The target was a PadR N-terminal domain-containing transcription regulator from Actinoplanes, represented by this sequence: MRCVDTTQLLKGVLDLAVLAVLRDEDGYGYDILRRLRAAGLQDVGDASVYGTLRRLFANGFLNAYVVPSDEGPHRKYYALNAAGRAELERNGKTWHGFAVIMDDLLRDRGTA

The starting design was a 94-residue minibinder: SPPTDQEVEDLMALLSGMDQRFRDLLRKLIDAARAGESDEVIVTLIKELLAFIHKQIAEHGPEFDSYTSFVYFMFGGQLEFALAILEERIRARA

The site centred on a helical stretch of the target from Arg90 to Leu106, together with the following loop and residues near the N-terminus. Helix 4 of the binder covered a hydrophobic surface that included target Trp95, Phe98 and Met102, while helices 1 and 2 lay against target Ile101 and its neighbours. All structures and binding effects described here were computed, and none was measured.

Each candidate was made from the working design, the best so far, and compared with it. A mutation was carried forward only where stated.

## Candidate 1: L29F

Leu29, in binder helix 2, rested against target Leu105. Introducing L29F was predicted to leave binding intact. The phenylalanine also reached target Phe98 and Met102, but losses elsewhere, including a backbone hydrogen bond from binder Ala33 to target Arg107, may have offset this.

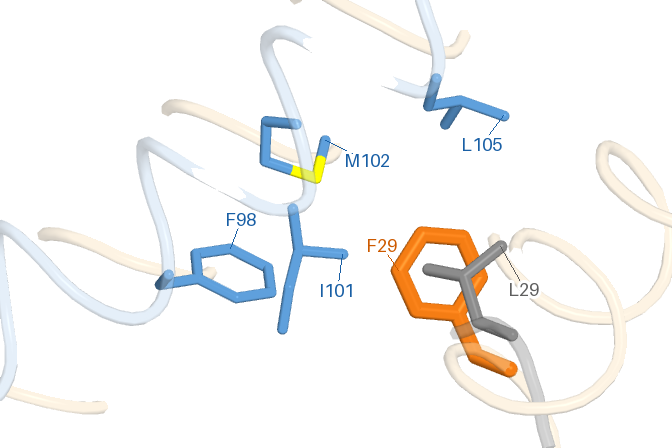
L29F is shown with the old side chain in gray, the new in orange, and target Phe98, Ile101, Met102 and Leu105 in blue. Only one of the repeated predictions is pictured each time, with dashes for its possible hydrogen bonds; the description keeps to bonds found in a majority of the models.

## Candidate 2: R93Y

Arg93, at the end of binder helix 4, grazed target Gly110 and Thr111. When R93Y was introduced, the model showed steady binding. The tyrosine found no lasting partner, which suggested that this position contributed little.

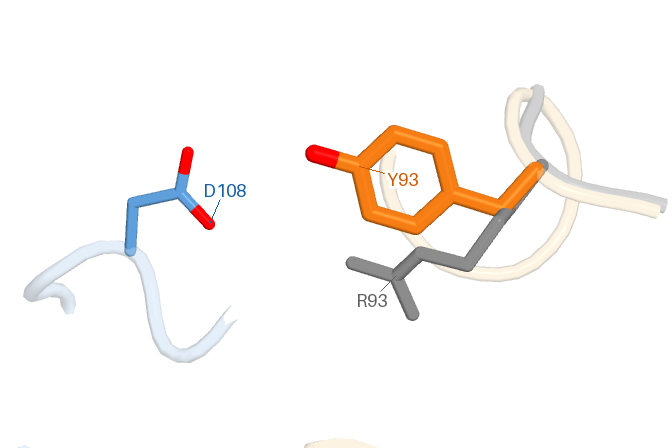
R93Y is shown with target Asp108, the old binder overlaid on the new pose.

## Candidate 3: F75L

Phe75, in binder helix 4, lay on target Thr94 and Phe98. F75L seemed not to matter for predicted binding. The leucine kept only Phe98, but binder Leu11, Leu15 and Val71 now met that ring, perhaps compensating for packing lost along helix 4.

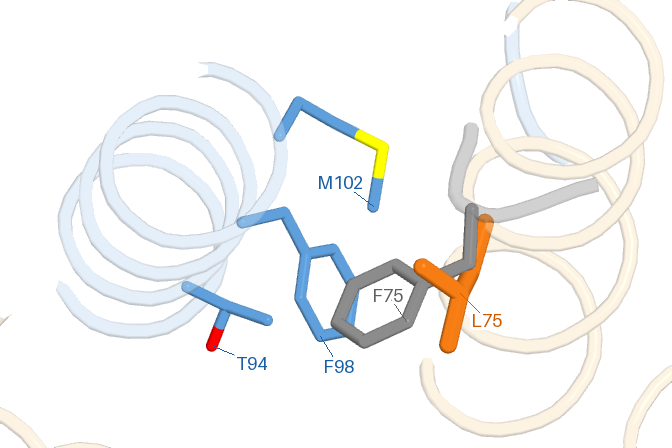
F75L is shown with target Thr94, Phe98 and Met102.

## Candidate 4: P62A

Pro62, in binder helix 3, had no stable contact with the target. With P62A, computed binding stayed put. The alanine made none either, so distance from the interface probably explained the result.

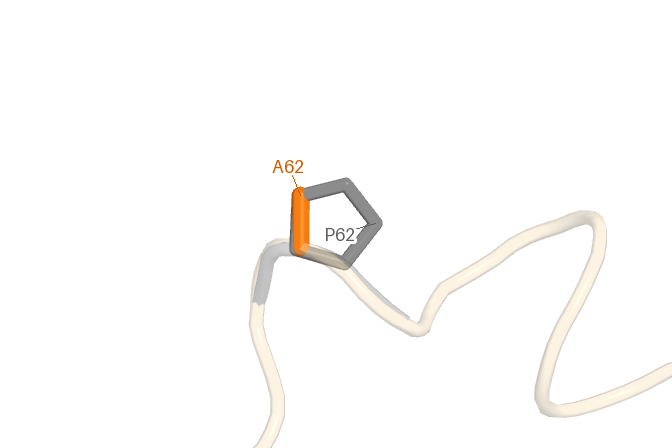
P62A is shown with the old binder overlaid on the new pose and no target residue near enough to draw.

## Candidate 5: R34H

Arg34, in binder helix 2, formed a backbone hydrogen bond with target Asp104. The predicted affinity of the R34H variant came out even with the working design. The histidine only brushed Asp104, implying that the bond was dispensable.

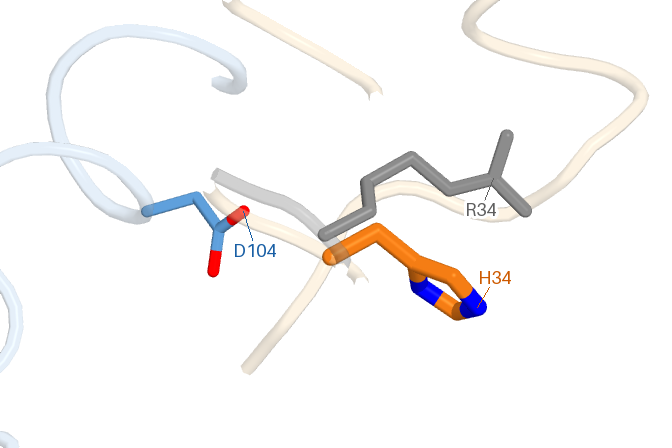
R34H is shown with target Asp104.

## Candidate 6: L11F

Leu11, in binder helix 1, touched target Thr94, Gly97 and Ile101. Introducing L11F was expected to preserve binding. The ring exchanged Thr94 for target Phe98, apparently redistributing the packing without improving it.

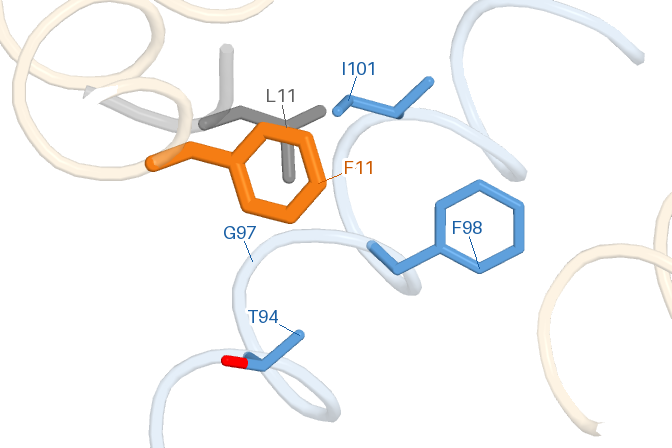
L11F is shown with target Thr94, Gly97, Phe98 and Ile101.

## Candidate 7: S69T

Ser69, in binder helix 4, lay just within reach of target Gln8 and Gly12. Once S69T was introduced, modelled binding held steady. The threonine merely skimmed Gly12, so its extra methyl group probably buried little surface.

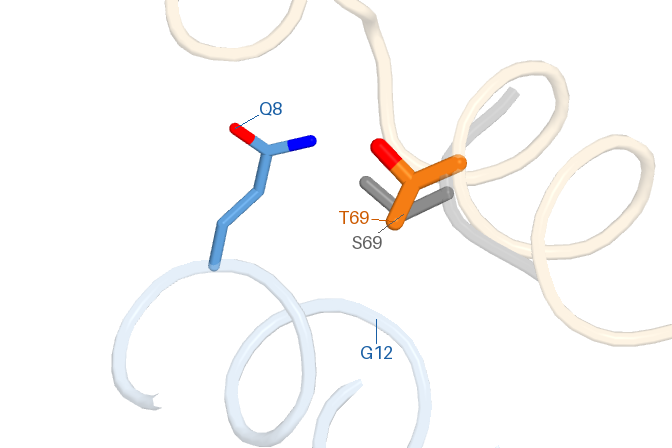
S69T is shown with target Gln8 and Gly12.

## Candidate 8: F70W

Phe70, in binder helix 4, sat among target Leu16, Asn91, Thr94 and Trp95. F70W seemed to help binding in the prediction, and this candidate became the working design.

The tryptophan kept Asn91, Thr94 and Trp95, exchanged Leu16 for target Gly12 and Asp15, and formed a hydrogen bond to the Gly12 backbone. Nearby, binder Met74 also reached Gly12, and binder Gln78 replaced Phe73 against target Leu9. Tryptophan offers a broader ring system than phenylalanine and an NH donor, a combination that probably suited a pocket with both packing surface and an available backbone carbonyl.

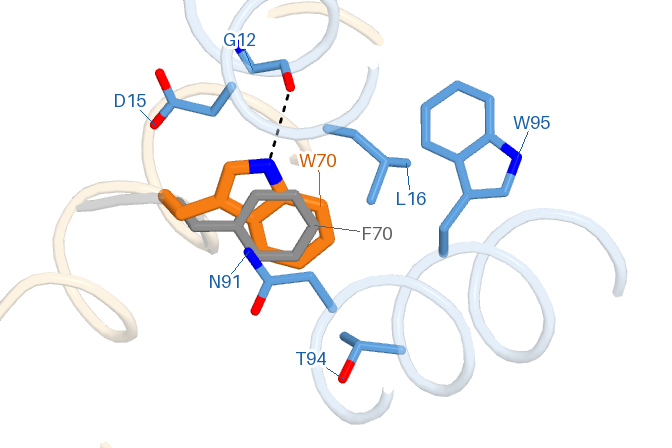
F70W is shown with target Gly12, Asp15, Leu16, Asn91, Thr94 and Trp95, the old binder overlaid on the new pose.

## Candidate 9: R89F

Arg89, in binder helix 4, formed hydrogen bonds to the backbone of target Leu106 and Arg107, close to the like charge of target Arg109. With R89F, predicted binding stayed level. The phenylalanine only grazed Leu106, and relief of charge repulsion may have balanced the lost bonds.

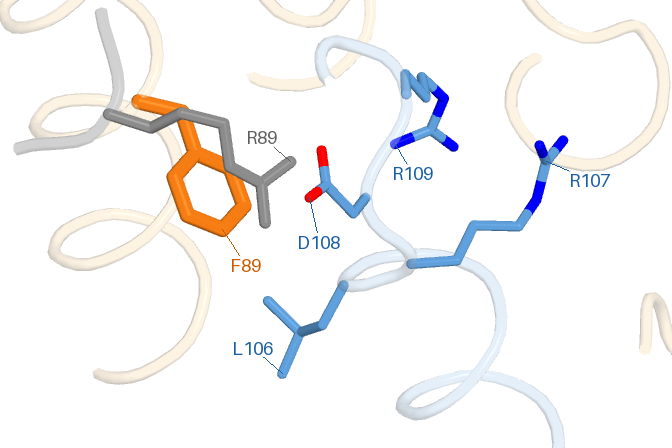
R89F is shown with target Leu106, Arg107, Asp108 and Arg109.

## Candidate 10: L26F

Leu26, in binder helix 2, scarcely reached target Phe98. The computed affinity of the L26F variant roughly matched that of the working design. The ring settled against target Phe98 and Ile101, and the contacts did not explain why this brought no gain.

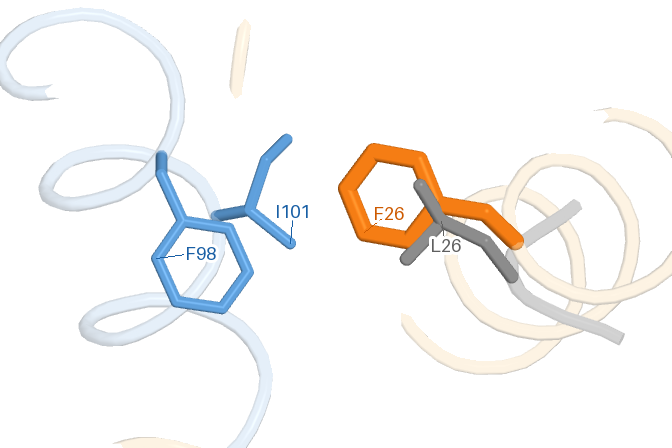
L26F is shown with target Phe98 and Ile101.

## Candidate 11: L11F alongside Trp70

In the working design, binder Leu11 now touched target Gly97 and Ile101. Introducing L11F here was predicted to leave binding unchanged. The ring again gained target Phe98 while binder Pro3 lost Ile101, possibly an even trade.

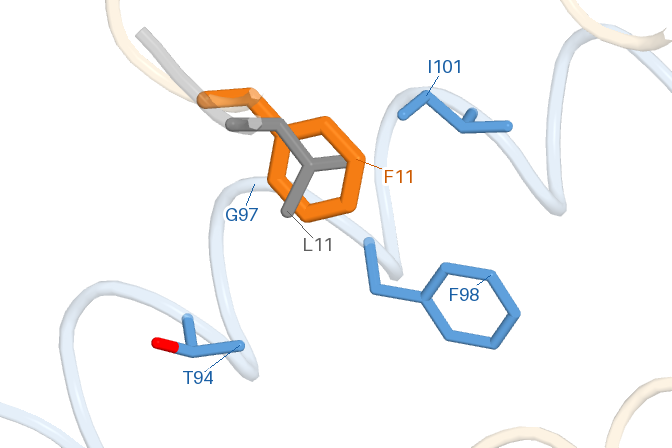
L11F is shown among target Thr94, Gly97, Phe98 and Ile101.

## Candidate 12: S66P

Ser66, in binder helix 4, lay against target Asn59 and Phe61 and formed a hydrogen bond with target Glu87. When S66P was introduced, the model showed tighter binding, and the mutation joined F70W in the working design.

The proline kept Asn59 and Phe61 but gave up the hydrogen bond, while binder Gln78 shifted its packing from target Leu9 to Trp95. Proline restricts the backbone and is often accommodated near the start of a helix, so it may have steadied helix 4. Its nonpolar ring may also have suited Phe61 better than a hydroxyl did, although the contacts alone did not establish a cause.

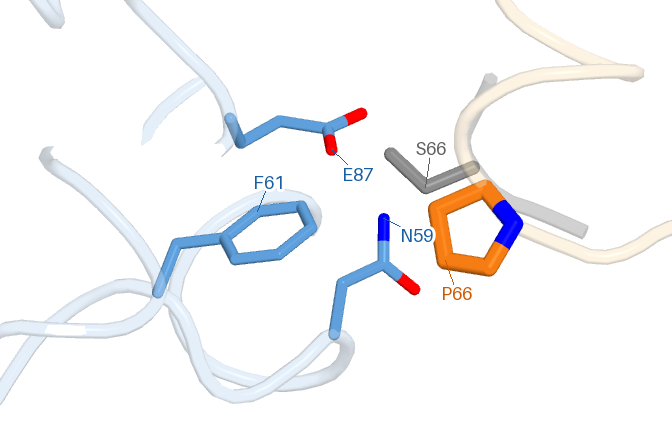
S66P is shown with target Asn59, Phe61 and Glu87.

## Candidate 13: A33G

Ala33, in binder helix 2, touched target Leu105 and made a backbone hydrogen bond to target Arg107. A33G appeared to make no difference to computed binding. The glycine kept the bond, and binder Ile42 took up contact with Leu105, perhaps making up for the missing methyl group.

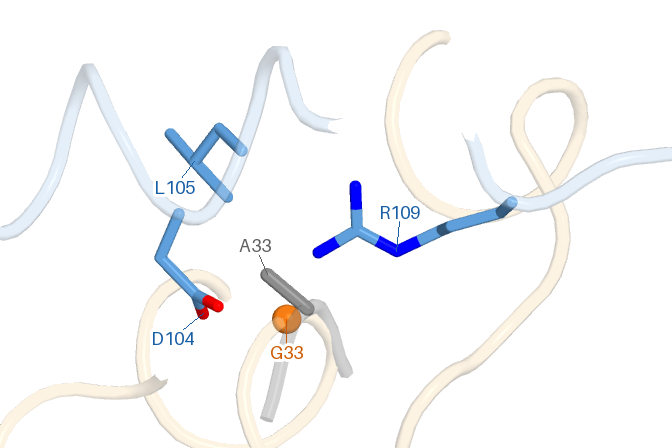
A33G is shown with target Asp104, Leu105 and Arg109.

## Candidate 14: E7Q

Glu7, in binder helix 1, brushed target Val100. With E7Q, predicted binding stayed where it was. The glutamine made the same marginal contact, suggesting that the charge had played little part.

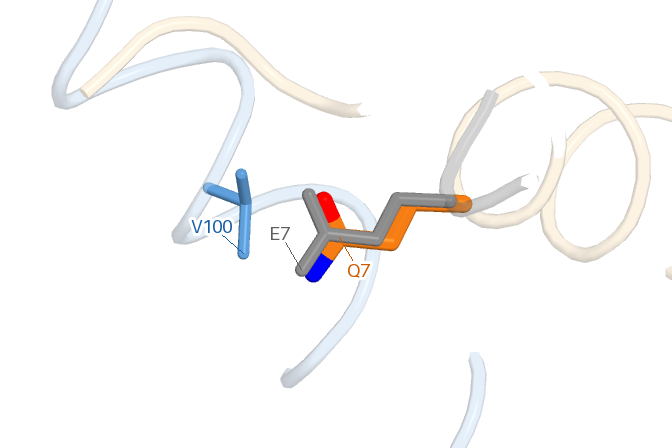
E7Q is shown with target Val100.

## Candidate 15: E87A

The binder's own Glu87, in helix 4, formed a salt bridge with target Arg2. Set against the working design, the modelled affinity of the E87A variant came out even. The alanine had no persistent target contact. The bridge may have been worth little, as is common when water competes for both charges.

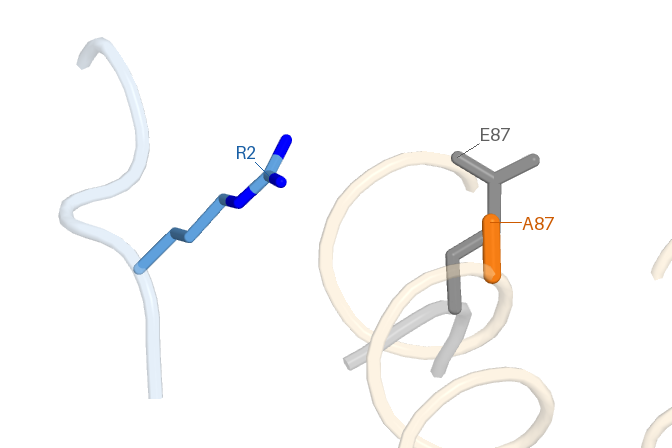
E87A is shown with target Arg2.

## Candidate 16: A33L

A33L enlarged binder Ala33, the partner of target Leu105 and Arg107. Introducing it was predicted to leave binding intact. The leucine retained Leu105 but lost the backbone bond to Arg107. Together with A33G, this suggested a position tolerant of different side-chain sizes.

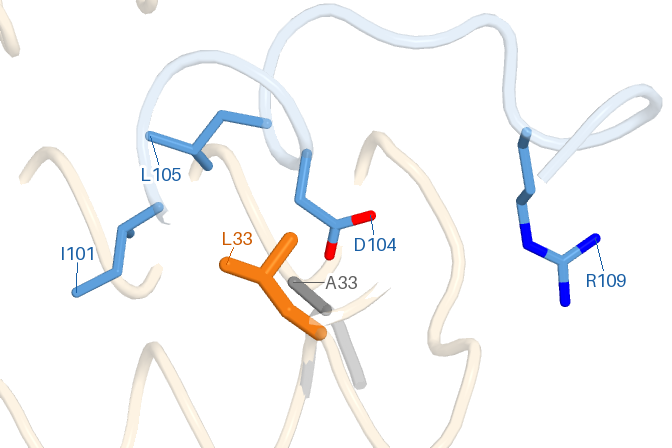
A33L is shown with target Ile101, Asp104, Leu105 and Arg109.

## Candidate 17: R93N

Binder Arg93 made only glancing contact with target Gly110. When R93N was introduced, computed binding remained steady. Like the earlier tyrosine, the asparagine had no stable partner, consistent with a position outside the useful interface.

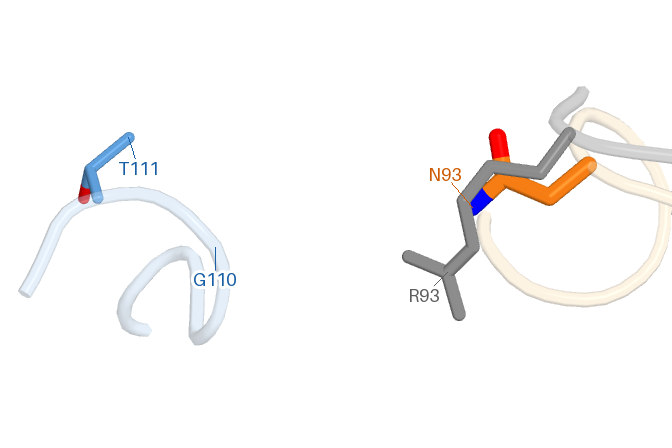
R93N is shown with target Gly110 and Thr111.

## The final design and the target's preferences

The best design overall was candidate 12, carrying F70W and S66P: SPPTDQEVEDLMALLSGMDQRFRDLLRKLIDAARAGESDEVIVTLIKELLAFIHKQIAEHGPEFDPYTSWVYFMFGGQLEFALAILEERIRARA

It ranked far above the starting design in predicted binding, and its interface was modelled with confidence.

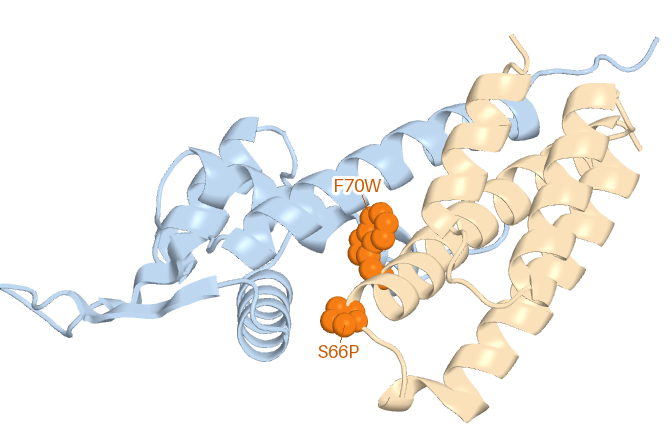
The final complex is shown with the target in pale blue, the binder in pale orange, and side chains that differ from the start as orange spheres.

Binder helix 4 carried most of the modelled interface. Its Met74, Phe75, Gln78 and Leu79 surrounded target Phe98, and its Ala82, Ile85 and Leu86 covered target Leu106. Binder Leu11, Leu29 and Ile30 extended this largely hydrophobic surface over target Ile101 and Leu105. Most of these positions were never varied, so their importance was inferred from contacts alone.

No mutation was predicted to weaken binding clearly, so the series indicated only what to avoid relying on: added bulk at binder positions 11, 26, 29 and 33, and removal of charge at 7, 34, 87, 89 and 93. The predictions favored a hydrophobic helical face with two particular side chains. One was a rigid, nonpolar proline at binder position 66, against target Asn59 and Phe61. The other was a large aromatic hydrogen-bond donor, tryptophan, at position 70, able to pack against target Trp95 while reaching the backbone of target Gly12.